The target is Stage VI sporulation protein F from Paenibacillaceae.

Target sequence: MRYVEYGISPELVQAVKERLKDPGLREQVKAMLQGVTKEHLQHPAAIRQLIASVSYVIDIAIDEQQTASITQFVLDQKIDPNNMFHLIKLWGMFR

Starting nanobody, numbered sequentially along the chain: QVQLQESGGGLVQPGGSLRLSCAASGRTFSDYNMSWFRQAPGKEREFVAVAAAFLGFTFYADSVQGRFTVSRDDAKNTVYLQMNSLKPEDTAVYYCAISDDAPTESSVDYWGQGTQVTVSS

All structures and binding effects here are computed rather than measured, with a model scoring each interface.

What happens when the nanobody takes Pro103→Ala and Glu105→Pro in CDR3?

Prediction: Binding is reduced. Pro103 rests against the target's Met84, while Glu105 has no steady contact. The mutant cannot be placed with confidence. Removing one proline and adding another may reshape the loop, but the two effects cannot be separated.

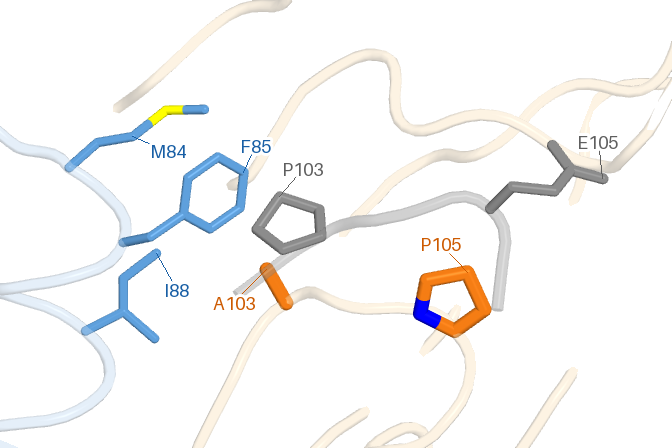
Pro103→Ala and Glu105→Pro near the target's Met84, Phe85 and Ile88, with old side chains gray, new ones orange and target residues blue. Only one of the repeated predictions is pictured each time, with dashes for its possible hydrogen bonds; the text counts only contacts that most of the models share.

What about Phe59→Leu alone, in CDR2?

Prediction: It is deleterious, and the starting design stays the current lead. Phe59 lies against the target's Met84 and Leu87, both hydrophobic and in a helical region. The mutant has no reliable pose, so in these surroundings the smaller leucine may cover that patch less well.

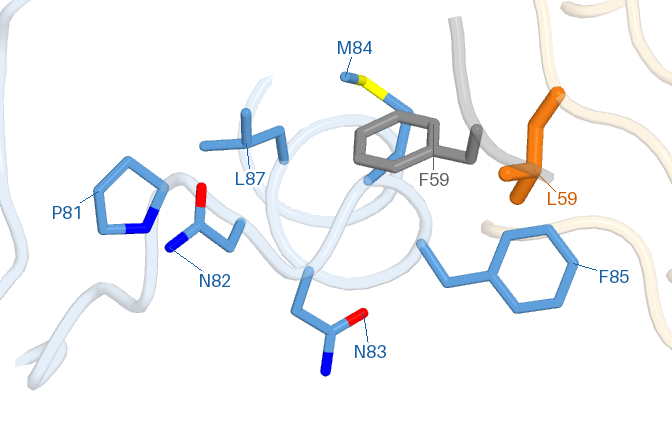
Phe59→Leu beside the target's Met84, Phe85 and Leu87.

How does CDR2 respond to Leu55→Ile with Phe59→Asp?

Prediction: This mutant is far inferior by the score. Leu55 normally nestles against the target's Leu20, Arg26 and Lys30. Isoleucine branches closer to the backbone, and aspartate brings a charge to the position facing the target's Met84 and Leu87. Either could explain why no dependable pose emerges.

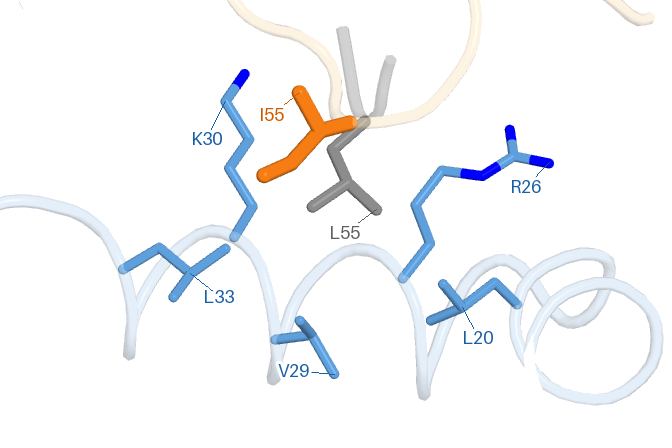
Leu55→Ile, overlaid on the earlier design's pose, near the target's Leu20, Arg26 and Lys30.

Suppose we try Leu55→His with Asp100→Glu?

Prediction: The pair is expected to reduce affinity sharply, and the pose is uncertain. Histidine puts a polar ring where Leu55 makes nonpolar contacts. In CDR3, Asp100 forms a salt bridge and a backbone hydrogen bond with the target's Arg95. Glutamate keeps the charge but reaches farther, which might disturb that geometry.

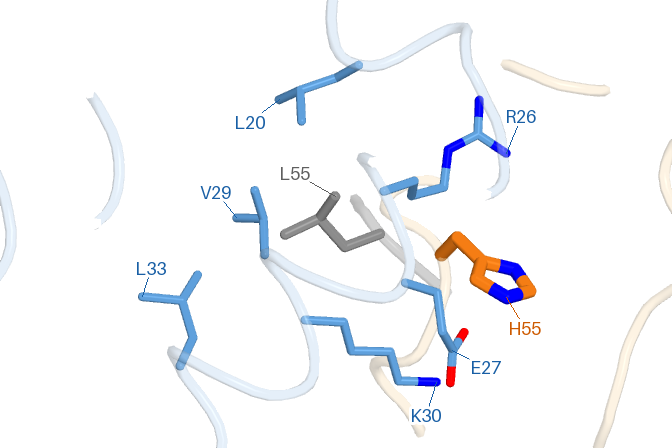
Leu55→His, overlaid on the earlier design's pose, near the target's Leu20, Arg26 and Lys30.

What if the charge is reversed with Asp100→Arg?

Prediction: Binding is improved, and this mutant becomes the current lead. Both bonds to the target's Arg95 give way to two positive charges close together. The nanobody's Val50 also loses the target's Met84, and its Asp101 loses a salt bridge to the target's Lys89. These contacts do not explain the gain, though they show that the original salt bridge is dispensable in the model.

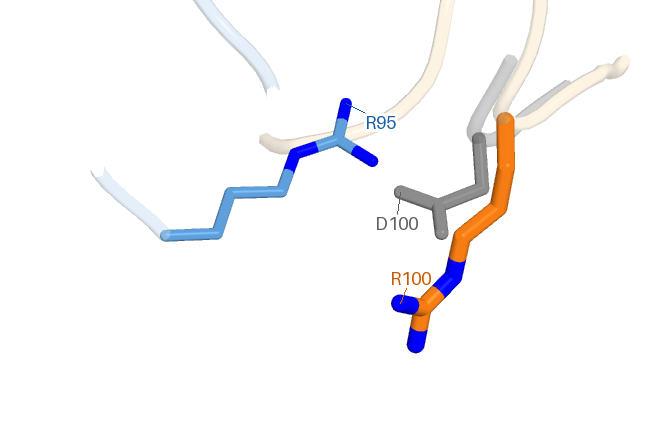
Asp100→Arg next to the target's Arg95.

With Arg100 in place, what do Ser30→Asp and Gly56→Arg do?

Prediction: Together they boost binding, and both join the current lead. CDR1 position 30 has no steady contact before or after. In CDR2, Arg56 keeps glycine's backbone hydrogen bond to the target's Lys30 and adds a side chain lying against the target's Arg26, despite their like charges.

Elsewhere, the nanobody's Asp74 and Asp101 gain salt bridges to the target's Arg26 and Arg95, respectively. Its Val50 regains the target's Met84, while its Phe57 leaves the target's Gln34. The added packing and charge pairs plausibly outweigh the repulsion.

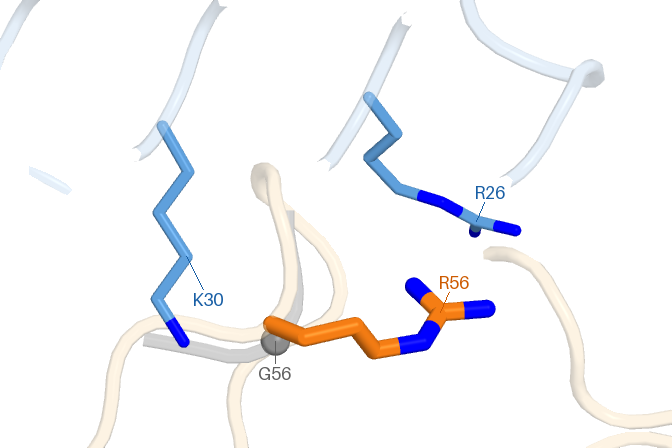
Gly56→Arg beside the target's Arg26 and Lys30.

How does this lead take Asn33→His with Phe59→Leu?

Prediction: Binding is greatly reduced, with no trustworthy pose. Asn33 in CDR1 sits against the target's Ile88, where a histidine ring may be too bulky. Leu59 again removes the aromatic ring from the target's Met84 and Leu87, so both substitutions are suspects.

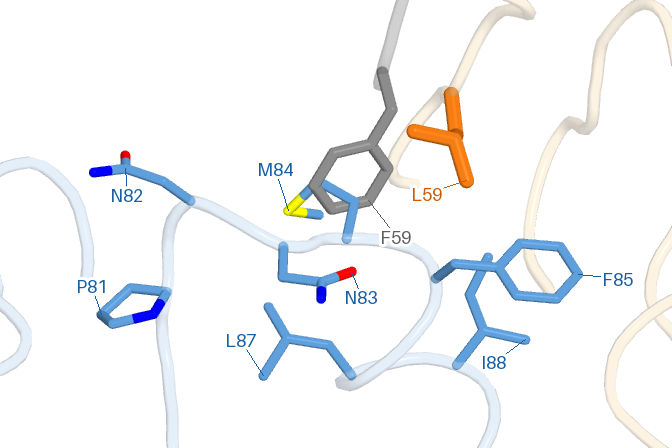
Phe59→Leu near the target's Met84, Leu87 and Ile88.

What follows from Phe54→Glu and Arg56→Trp in CDR2?

Prediction: The combination is strongly deleterious. Phe54 meets the target's Trp91, an aromatic partner that suits glutamate poorly. Tryptophan at 56 replaces a flexible chain beside the target's Arg26 with a broad, rigid ring. The model cannot settle on a pose, so these explanations remain inferences.

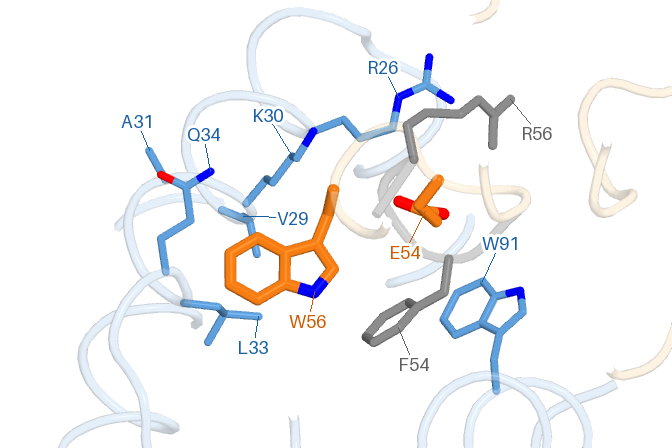
Arg56→Trp and Phe54→Glu, overlaid on the earlier design's pose, near the target's Arg26, Lys30 and Trp91.

And if three side chains grow, through Asn33→Phe, Ala53→Val and Phe54→Tyr?

Prediction: The mutant is markedly inferior by the score. In the current lead, Asn33 contacts the target's Ile88, while Ala53 grazes the target's Trp91 and Phe54 rests against it. Extra bulk could crowd this helical surface, although without a credible pose no particular clash can be identified.

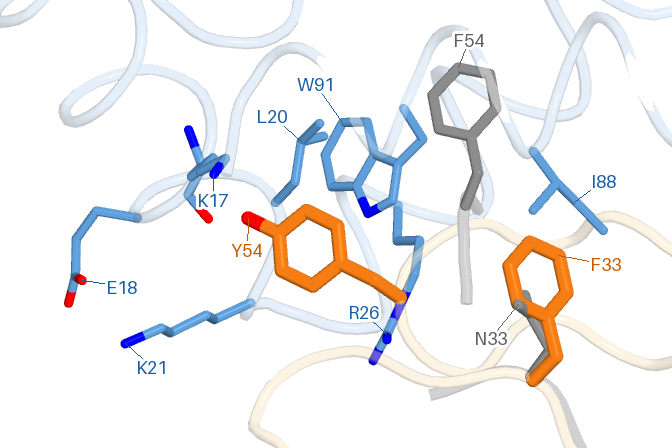
Phe54→Tyr and Asn33→Phe, overlaid on the earlier design's pose, near the target's Leu20, Ile88 and Trp91.

What comes of pairing Ala53→Val with Pro103→Leu?

Prediction: Affinity is expected to fall steeply, and the placement is again unreliable. Valine adds bulk near the target's Trp91. Leucine could suit the target's Met84, which Pro103 touches, but it lacks proline's backbone constraint and may leave CDR3 less well organized.

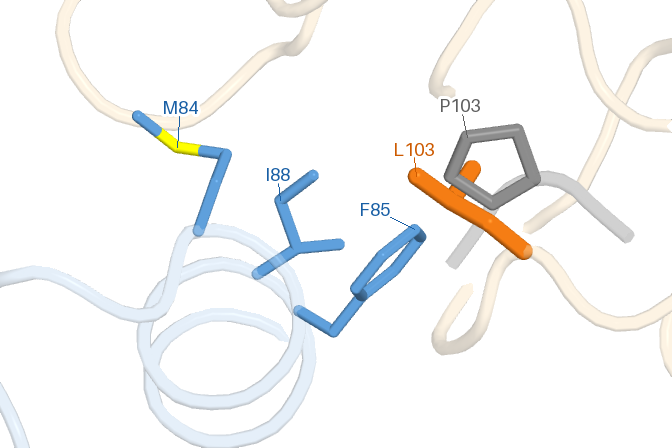
Pro103→Leu near the target's Met84, Phe85 and Ile88.

Now consider Asp31→Leu with Phe57→Gln: what changes?

Prediction: They diminish binding greatly. Asp31 in CDR1 hydrogen-bonds to the target's Trp91, whereas leucine finds no steady partner. Phe57 in CDR2 lies along the target's Lys30, but glutamine only brushes that residue and the target's Leu87. The nanobody's Asn33 and Pro103 also lose their packing, and its Arg56 loses the backbone hydrogen bond, suggesting that the whole interface loosens.

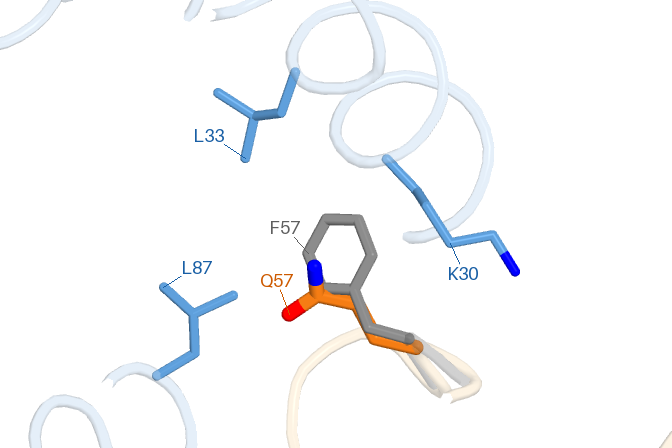
Phe57→Gln near the target's Lys30, Leu33 and Leu87.

What about Phe57→Arg together with Phe59→Leu?

Prediction: This mutant is far superior by the score and becomes the current lead. Arg57 keeps contact with the target's Lys30 and also reaches its Met84, probably helped by arginine's long nonpolar stem. Leu59 touches the target's Met84 and Phe85, where phenylalanine touched Met84 and Leu87.

The nanobody's Asp31 gains packing and a salt bridge with the target's Lys17, a positive charge that Arg100 now also approaches. The nanobody's Asn33, Phe47 and Val50 lose packing, so the binder appears to reseat itself. Leu59 was deleterious alone in the starting design, so its value seems to depend on the residues around it.

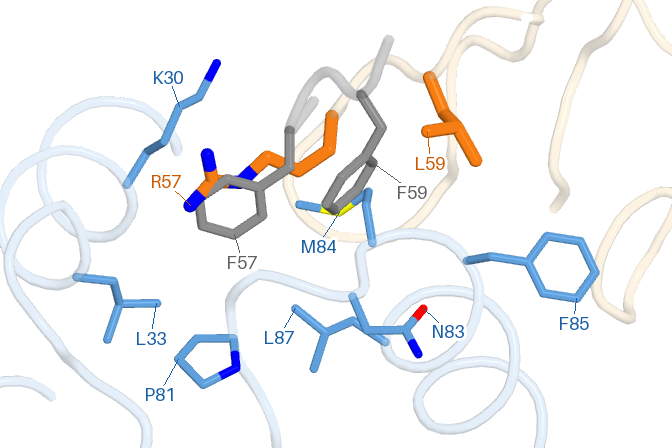
Phe59→Leu and Phe57→Arg near the target's Lys30, Met84 and Phe85.

From there, how do Val50→Ile, Leu55→Pro and Leu59→Ile fare?

Prediction: These CDR2 substitutions are highly deleterious, leaving no convincing pose. Val50 only skims the target's Ile88, but Leu55 fits against the target's Leu20, Arg26 and Val29, and Leu59 against its Met84 and Phe85. Proline shortens the reach at 55 and constrains the backbone, while the isoleucines alter shape. Hydrophobicity alone is apparently not enough.

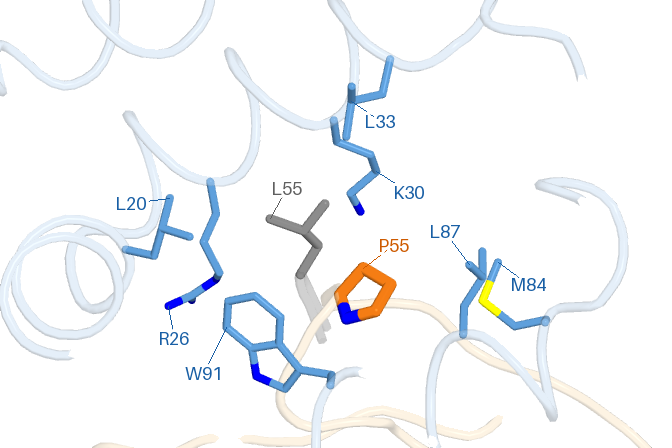
Leu55→Pro, overlaid on the earlier design's pose, near the target's Leu20, Arg26 and Lys30.

What if two acids are neutralized, by Asp31→Asn and Asp101→Ser?

Prediction: Binding is reduced. Asp31 has a salt bridge to the target's Lys17 and a hydrogen bond to its Trp91, while asparagine keeps only a faint contact with Lys17. Ser101 gives up the salt bridge to the target's Arg95 and just grazes its Gly92. The nanobody's Asp30 gains a salt bridge to the target's Lys21, and Arg100 no longer sits near the target's Lys17, but these changes seem insufficient to compensate.

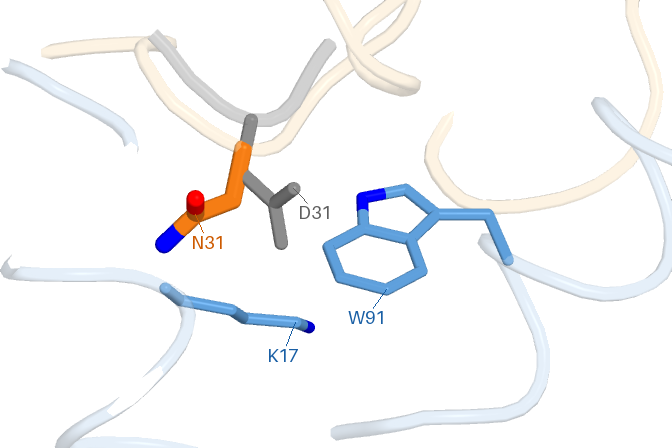
Asp31→Asn beside the target's Lys17 and Trp91.

What is the effect of Thr28→Asp, Asp31→Gln and Thr104→Asp?

Prediction: They are expected to enhance affinity, and all three enter the current lead. Gln31 loses the salt bridge but still lies against the target's Lys17 and hydrogen-bonds to its Trp91, perhaps because it reaches farther than asparagine. Position 28 in CDR1 remains without a steady contact, and Asp104 in CDR3 touches the target's Phe85 as threonine did.

The nanobody's Asp30, Leu55 and Pro103 gain contacts with the target's Lys21, Lys30 and Ile88, respectively. A snugger fit, or more negative charge near a lysine-rich surface, could account for the gain, but no substitution is isolated.

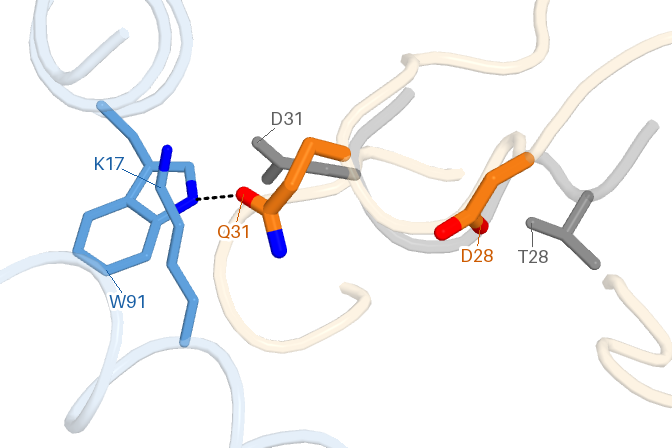
Asp31→Gln and Thr28→Asp, shown with the target's Lys17 and Trp91.

How about Arg57→Glu with Pro103→Phe?

Prediction: The pair diminishes binding and is not kept. Glu57 retains the target's Met84 but loses its Lys30, despite their opposite charges. Phe103 touches the target's Phe85 and Ile88, as proline does. The nanobody's Phe54 and Leu59 gain contact with the target's Ile88, while its Asp104 loses the target's Phe85. Glutamate's shorter reach or the loss of proline's rigidity may be responsible.

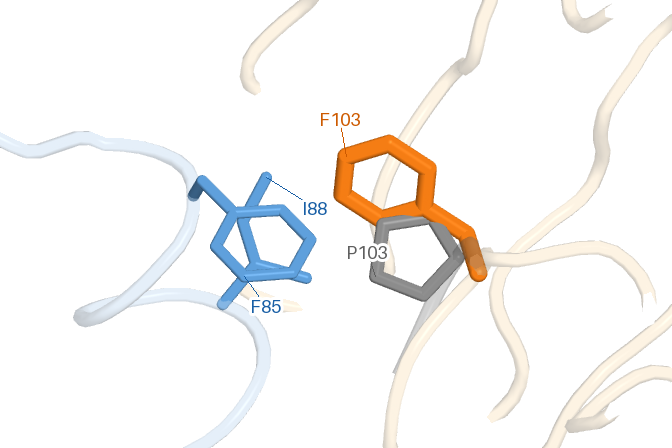
Pro103→Phe against the target's Phe85 and Ile88.

The best design overall is therefore the lead carrying Thr28→Asp, Ser30→Asp, Asp31→Gln, Gly56→Arg, Phe57→Arg, Phe59→Leu, Asp100→Arg and Thr104→Asp. It is far superior to the start by the score, and its interface is predicted with confidence.

Final sequence: QVQLQESGGGLVQPGGSLRLSCAASGRDFDQYNMSWFRQAPGKEREFVAVAAAFLRRTLYADSVQGRFTVSRDDAKNTVYLQMNSLKPEDTAVYYCAISRDAPDESSVDYWGQGTQVTVSS

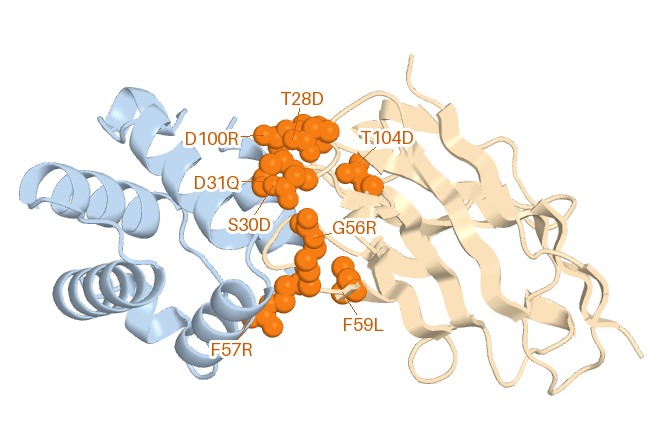
The whole final complex, with the target pale blue, the nanobody pale orange and side chains that differ from the start as orange spheres.

So what does this target want from a binder? The predictions favor well-fitted nonpolar side chains over its helical Met84, Phe85, Leu87, Ile88 and Trp91. The nanobody supplies an aromatic Phe54, a small Ala52, a rigid Pro103 and Leu59, the last favored only alongside Arg57. Its Leu55 covers a second patch, formed by the target's Leu20, Arg26, Val29 and Lys30.

Around these patches, the predictions favor a hydrogen-bonding side chain at binder position 31 that reaches the target's Trp91, and acids at 74 and 101 facing the target's Arg26 and Arg95. Arginines at binder positions 56, 57 and 100 pack against the target despite nearby positive charges, so simple charge matching is a poor guide.

The predictions discourage replacing the binder's Phe54, Leu55 or Pro103, enlarging its residues 33 or 53, and putting acids at 54, 57 or 59. Each warning comes from mutants with several substitutions, so it is less certain for any one position.